# Editing a minibinder against a DjlA N-terminal domain-containing protein

The target was a co-chaperone DjlA N-terminal domain-containing protein from Bacillota.

Target sequence: MFLSQLSEKEKNAFISLSVHVSNSNGIFAEEEKVMIQEYCKEMGIPFFDANNAISMDEVVDVFKASELQIKKIVLLETLGLVYSDGEFDSGEKSFINDYAKKIGLTDADVEKTTVAIKEYLDALKKVTEVIA

Starting minibinder: SFEIMILEKEFNKRKESISKNEKLLDEFIDALAEALKKPVKVLKVMGLDEESFYERFMDAFVRFTAKKFGVDEETVKKKLYEKAEELLSQ

Predicted complex (target, then binder):
């Protein structure tokens, strides 16, 4: 599990990032709330209240200082979150691109990872069809 | 993380017992081994340590599959790694 590698400070920042990206278009879907609760469970974090999310400036400060491996893990898991419902809207794309630039990742990093995540999720869909 | 949550969601929809269903287990493992080729591509794009992350993906899927089918982890691990190696040799 990738998220267990985050420090406690980074875990809180990741959950806050997840809340902000889910809200980037003004709609916080119930499925995204459920996924964020599962992220908390994976990281060993107790109940998370979305109203306690730290600001995006604070999130950026945390991950800008993080090791490159951590920056990439967080990008991977964030893209997985927004793609899990099958669509990646322009608001979420713009939000993630801006975030990635602020923490020192390139637009190319985001684009390459987005293509790869879409291919991975398509492959997982085929796996789910076996047990449908 | 998100991949396991997707699989968990689909398993929870299923009404029929899957415990110790060897045919379904083999079909699931074959599909999973094929799908695992994609994590290698994602890791290469991201410049992460491929071997370490590949093993982590394999370990997570072995534990998940063993739990859902009621089969010991070593049996699942053997089947999954054998199929994955078969696919790499093609």
């Amino acid at each position: 599990m990738f998220l267990s590698q985050l420090s406690e400070k980074e875990k809180n920042a990741f959950i806050s990032l997840s809340v902000h990206v889910s809200n980037s278009n003004g709609i916080f879907a119930e499925e995204e709330k459920v996924m964020i609760q599962e992220y908390c469970k994976e990281m060993g974090i107790p109940f998370f209240d979305a109203n306690n999310a730290i600001s995006m400036d604070e999130v950026v400060d945390v991950f800008k200082a993080s090791e490159l491996q951590i920056k990439k893990i967080v990008l991977l898991e964030t893209l997985g979150l927004v793609y899990s419902d099958g669509e990646f809207d322009s608001g979420e794309k713009s939000f993630i691109n801006d975030y990635a630039k602020k923490i020192g990742l390139t637009d190319a990093d985001v684009e390459k990872t987005t293509v790869a995540i879409k291919e991975y999720l398509d492959a997982l869909k085929k796996v789910t069809e076996v047990i449908a | 993380s998100f991949e396991i949550m997707i699989l968990e969601k689909e398993f929870n929809k299923r009404k029929e017992s899957i415990s110790k269903n060897e045919k379904l287990l083999d079909e699931f493992i074959d599909a999973l081994a094929e799908a695992l080729k994609k994590p290698v591509k994602v890791l290469k794009v991201m410049g992460l340590d491929e071997e370490s992350f590949y093993e982590r993906f394999m370990d997570a899927f072995v534990r998940f599959t063993a739990k859902k089918f009621g089969v010991d982890e070593e049996t699942v691990k053997k089947k999954l790694y054998e199929k994955a190696e078969e696919l790499l040799s093609q």

All structures and binding outcomes here were computed, and none was checked by experiment.

## Candidate 1

R56I left predicted binding unchanged relative to the starting design, the first incumbent. On the binder's third helix, R56 had rested against target F2, while the shorter, branched isoleucine met target M1. Binder F53 also lost touch with target Q69 and I73. One nonpolar contact seemed to substitute for another, and the edit was not kept.

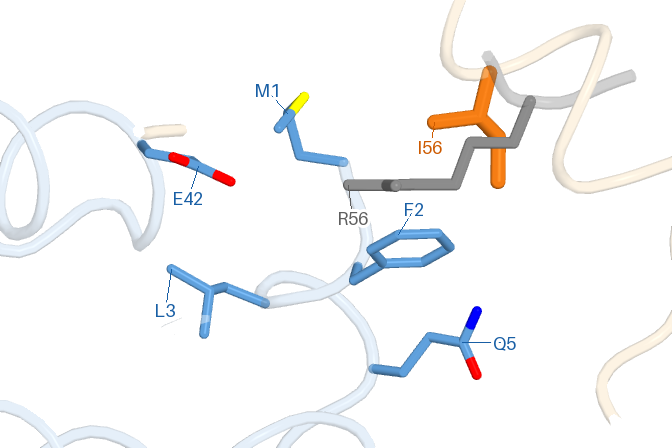
R56I near target M1, F2 and Q5, with the old side chain gray, the new one orange and target residues blue. These views use one predicted model apiece and draw its polar contacts as dashes; some don't hold up in repeat predictions, and the text doesn't count them.

## Candidate 2

E10Q made no appreciable difference to predicted binding. On the binder's first helix, glutamine lay against target T128 and I131 just as glutamate had. The two side chains are similar in size, so the negative charge appeared dispensable here. The incumbent stayed.

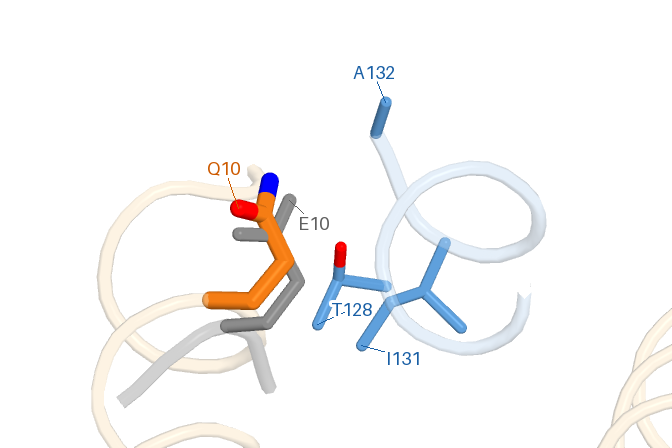
E10Q beside target T128, I131 and A132.

## Candidate 3

With F53L, predicted binding held level. The ring on the binder's third helix had spanned target F2, Q69 and I73, whereas leucine reached only F2. The contacts with Q69 and I73 apparently contributed little, but nothing favored adopting the edit.

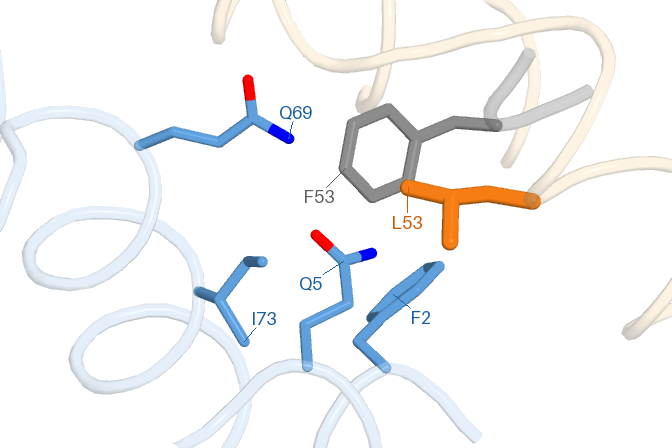
F53L among target F2, Q5, Q69 and I73.

## Candidate 4

M5N was expected neither to help nor to hurt. Methionine on the first helix had stretched across target M35, E38 and Y39, and the short, polar asparagine retained only E38. Binder F2 meanwhile gained packing and a backbone hydrogen bond with target E77, which may have offset the lost nonpolar contact. M5 remained.

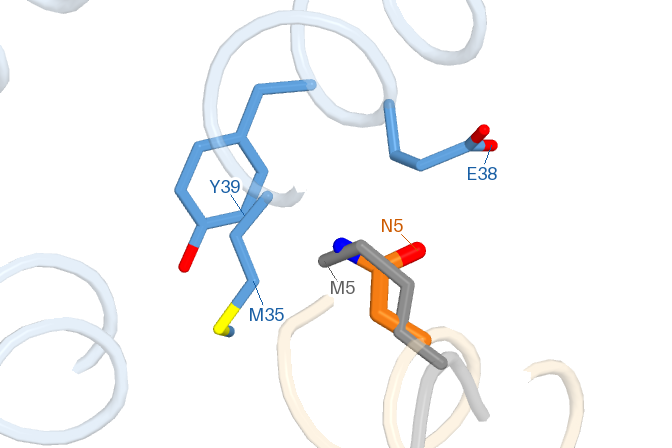
M5N facing target M35, E38 and Y39.

## Candidate 5

Predicted binding was unchanged by R14K. From the loop after the binder's first helix, arginine had donated hydrogen bonds to the backbone of I131 and A132 at the target's C-terminus. Lysine, also a long, positively charged donor, preserved these and added packing against both residues. It was an even exchange and was not carried forward.

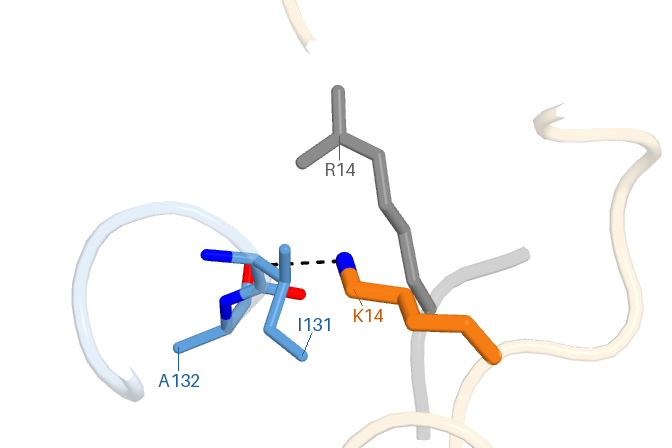
R14K next to target I131 and A132.

## Candidate 6

M5Q, G47W and R56M together sharply reduced predicted binding. The complex could not be modelled reliably, so the new contacts were unknown. In the incumbent, M5 had covered target M35, E38 and Y39, R56 had met target F2, and G47, in the loop after the second helix, had grazed target K72.

Positions 5 and 56 had each tolerated another substitution, which cast suspicion on G47W. Tryptophan is bulky and cannot easily adopt the backbone angles open to glycine. No candidate isolated that edit, however, and all three were discarded.

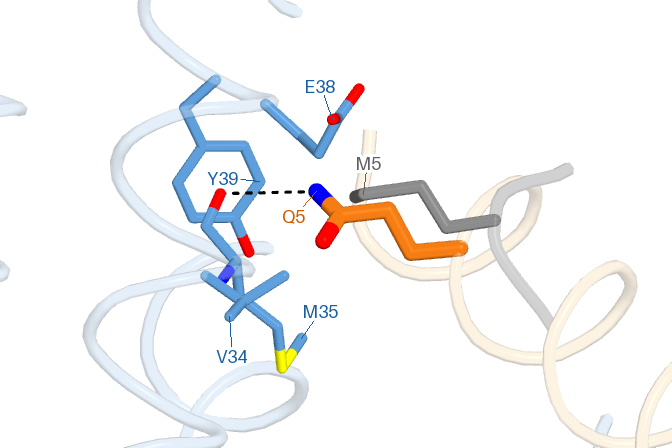
M5Q with target V34, M35, E38 and Y39.

## Candidate 7

R56F had a neutral effect on predicted binding. The ring kept arginine's contact with target F2 and extended to target M1. Although an aromatic side chain suits such greasy neighbors, this result and R56I suggested that more hydrophobicity at position 56 offered little. The starting design remained the incumbent.

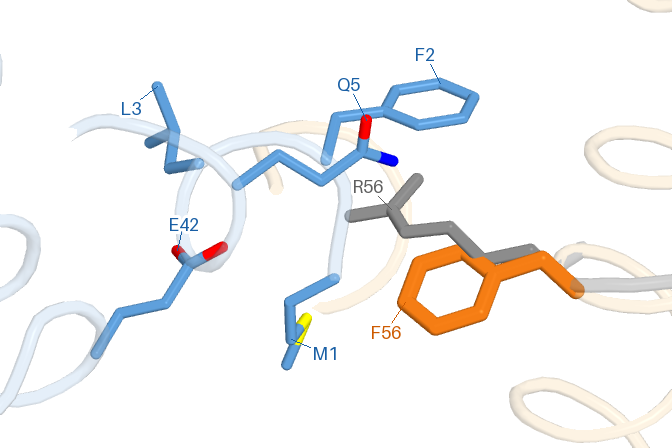
R56F near target M1, F2, L3 and Q5.

## Candidate 8

L24I did not shift predicted binding. Leucine on the binder's second helix had leaned on target V130, while isoleucine, which branches closer to the backbone, only brushed V130 and I131. Binder I18 picked up a contact with target I131, perhaps compensating. L24 was retained.

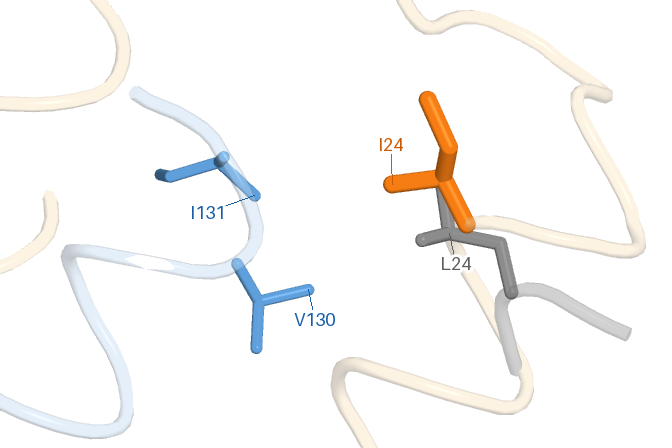
L24I alongside target V130 and I131.

## Candidate 9

E8R, K38A and P39G together greatly improved predicted binding. On the first helix, E8 had lacked a lasting partner, whereas R8 formed a salt bridge with target E38. On the second, A38 kept the contact with target Y120 that lysine had made, and G39 only skimmed the ring that proline had pressed against. Binder E3 gained a hydrogen bond to Y120, and binder L7 and L32 reached target T128 and V127, respectively.

The charge reversal suited an acidic part of the target. Smaller side chains may also have let Y120 settle better, and removing proline may have relieved strain in the helix. Their separate contributions were unresolved, and all three edits entered the new incumbent.

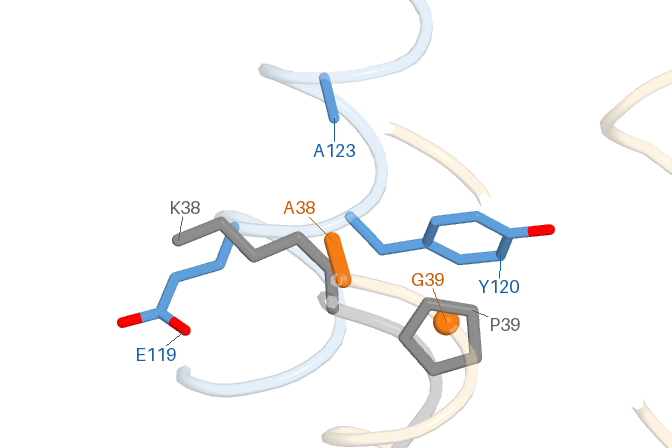
K38A and P39G by target E119, Y120 and A123.

## Candidate 10

The combination of F11T, F28L and F53V left predicted binding about where it was. T11 on the first helix still touched target I131. L28 on the second kept I131 but gave up target V127, and V53 no longer reached target M1, F2 or Y120, which F53 had contacted in the incumbent. Binder V45 gained a backbone hydrogen bond to target K72 and contact with T113. None of the three rings seemed essential, but the edits were not adopted.

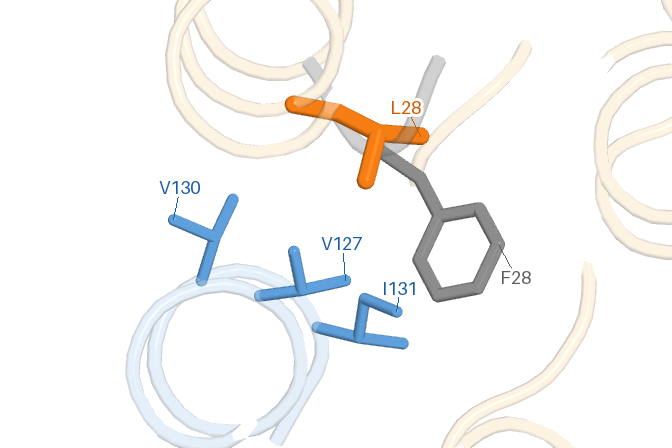
F28L near target V127, V130 and I131.

## Candidate 11

For R14N with E86K, predicted binding was unchanged. Asparagine kept the loop's hydrogen bond to the backbone of target I131 but lost arginine's packing against that residue. Position 86, on the fourth helix, had no sustained contact with the target in either form. As with R14K, a different donor seemed adequate at position 14. The incumbent stood.

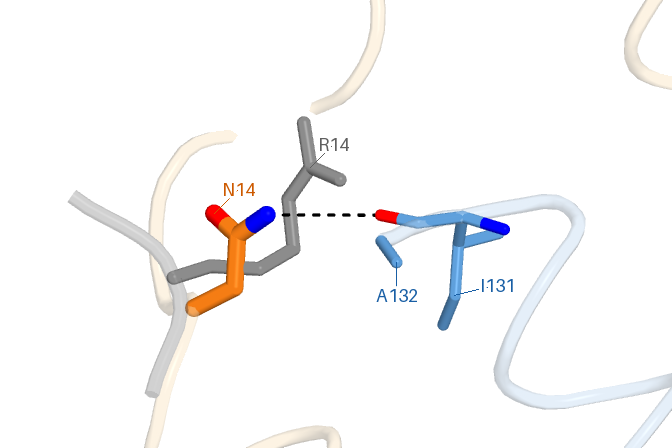
R14N beside target I131 and A132.

## Candidate 12

A35L and F53Y brought no net change in predicted binding. Alanine on the second helix had sat against target A123 and L124, and leucine extended this to Y120 and V127. Y53 kept target M1 and F2 but lost Y120. The broader hydrophobic coverage at position 35 gave no advantage in this pairing, so neither edit was kept.

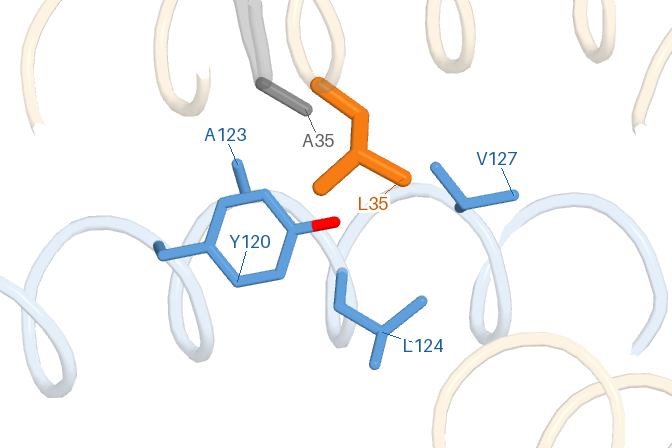
A35L against target Y120, A123, L124 and V127.

## Candidate 13

S1T, A31H and K41E were together expected to hurt binding. At the binder's N-terminus, T1 touched target Y39 and hydrogen-bonded to E42 and the M1 backbone, where serine had made only glancing contact. On the second helix, H31 spread from alanine's partner, target V127, onto K126 and V130. E41 lost the salt bridge that lysine had made with target E119, and binder E3 lost its hydrogen bond to target Y120.

Placing an acid near E119 was a plausible cause, though crowding by histidine or a shifted N-terminus could also have contributed. The set was dropped.

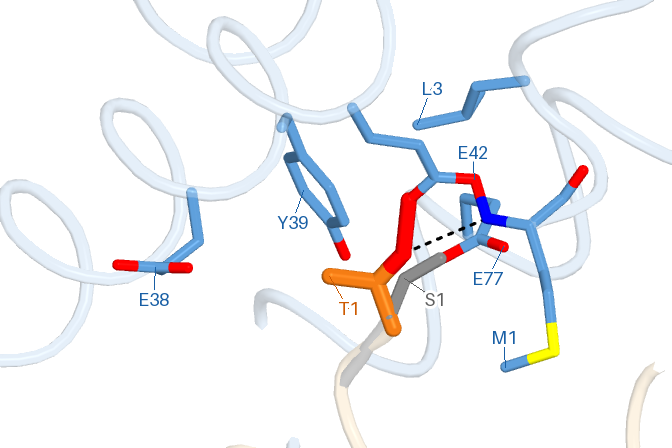
S1T among target M1, Y39, E42 and E77.

## Candidate 14

E27Q produced no change in predicted binding. Glutamate and glutamine at this second-helix position both made only marginal contact with target V130, and no other contacts moved. The charge probably mattered little at the edge of the interface, and E27 stayed.

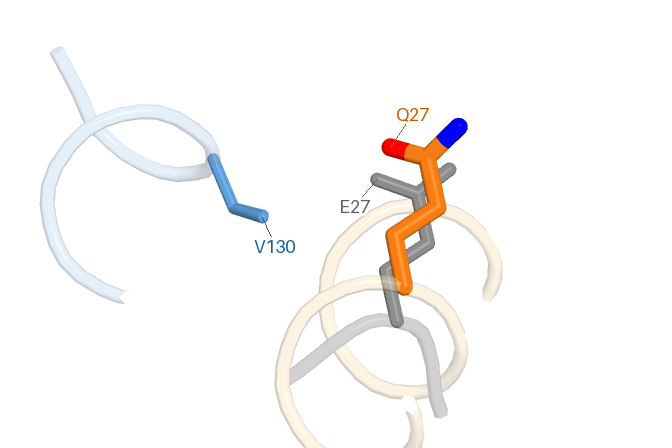
E27Q near target V130.

## Candidate 15

F57M improved predicted binding. In the incumbent, the third-helix phenylalanine had touched only target M1, while methionine reached M1, F2 and Y120. Its flexible chain probably fitted among these residues better than a rigid ring, linking the target's N-terminus with its C-terminal helix. Binder F2 traded target I117 for L76, and binder V42 picked up I117. The gain came even though binder E3 moved close to the like-charged target E77. This candidate became the incumbent.

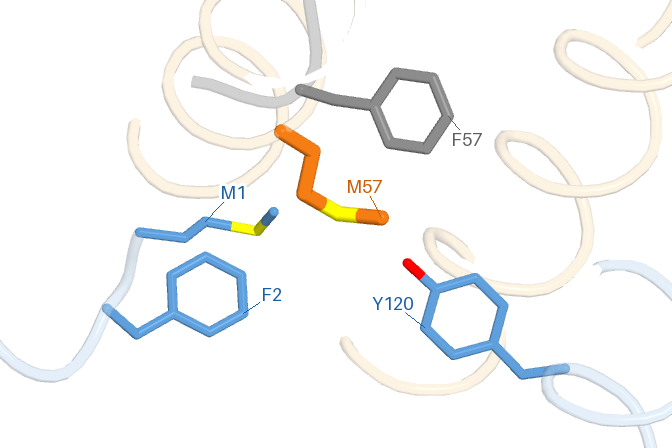
F57M with target M1, F2 and Y120.

## Candidate 16

Predicted binding was reduced by L32F. Leucine on the second helix had contacted target V127, and phenylalanine added L124, but neighboring binder A35 lost its own contact with L124. The ring may have been too bulky for the space between the helices, displacing existing packing, although the contacts alone did not settle this. L32 was retained.

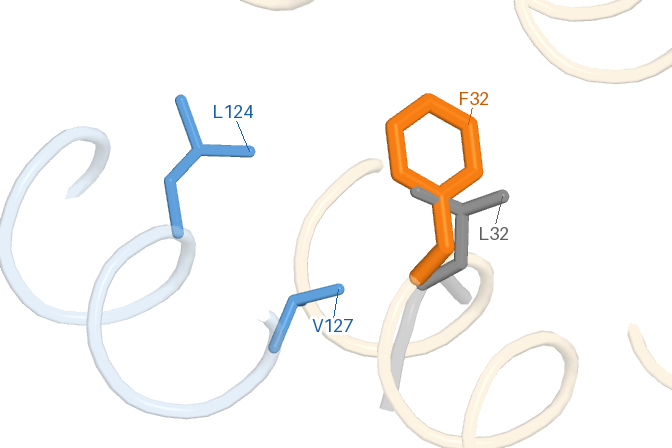
L32F against target L124 and V127.

## Candidate 17

M5I with E10A was expected to help binding. Both first-helix positions kept their partners: target M35, E38 and Y39 for I5, and target T128 and I131 for A10. Binder L43 regained contact with target F2, while binder S1 lost hydrogen bonds to target E42 and the M1 backbone.

These contacts did not readily explain the gain. Isoleucine may have offered a firmer nonpolar surface, and alanine favors helices. Since E10Q had been neutral, charge removal alone seemed an unlikely explanation. Both edits were carried forward, with neither separately credited.

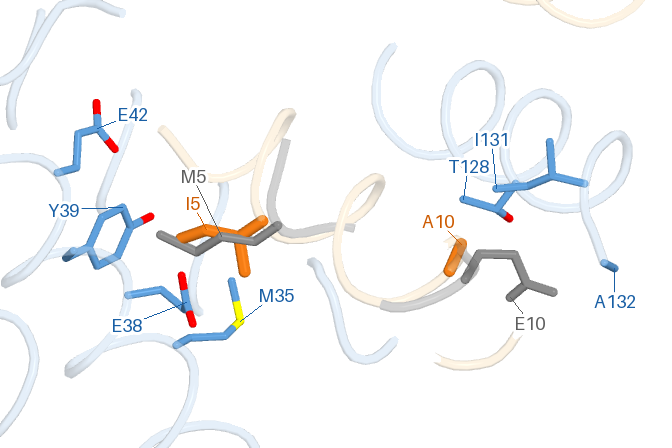
M5I and E10A with target M35, E38, Y39, T128 and I131.

## The resulting design

Candidate 17 was the best overall, carrying M5I, E8R, E10A, K38A, P39G and F57M. Its predicted binding was greatly improved over the start, and its interface was modelled with confidence.

Final sequence: SFEIIILRKAFNKRKESISKNEKLLDEFIDALAEALKAGVKVLKVMGLDEESFYERMMDAFVRFTAKKFGVDEETVKKKLYEKAEELLSQ

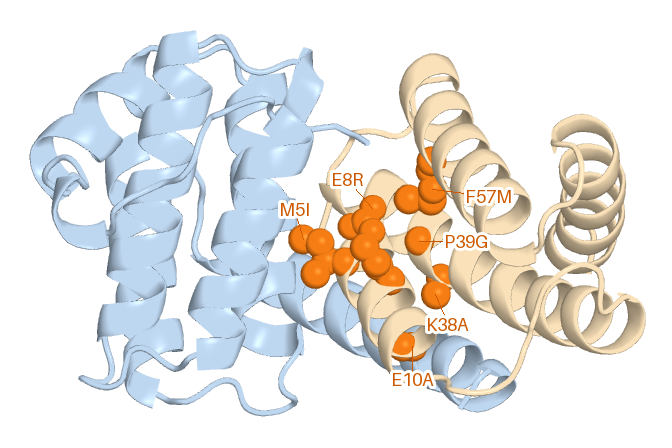
The whole final complex, with the target pale blue, the binder pale orange and side chains that differ from the start as orange spheres.

## What the predictions favored

The modelled interface rested mainly on nonpolar side chains. Binder F2 nestled among target L76, G80, Y120 and L121, and binder L7, F11, F28, L32, A35, V42 and M46 lined the target's C-terminal helix. Several of these, including F2, V42 and M46, were never varied, so their importance was inferred from contacts alone.

Fit appeared to matter more than size. The clearest single-edit preferences were methionine over phenylalanine at binder position 57, beside target M1, F2 and Y120, and leucine over phenylalanine at 32, against target V127. As groups, the predictions favored small residues at binder positions 38 and 39 together with R8, and isoleucine at 5 together with alanine at 10.

The target's acidic residues were matched by positive charges, with binder R8, K9 and K41 pairing with target E38, E31 and E119, respectively. Binder position 14 accepted each hydrogen-bond donor tried near the target's C-terminus, and positions 24, 27, 53 and 56 tolerated changes without benefit.

Beyond added bulk at position 32, the predictions argued for caution with tryptophan in the binder loop at 47 and with an acid at 41 facing target E119, though each of those two was seen only alongside other edits.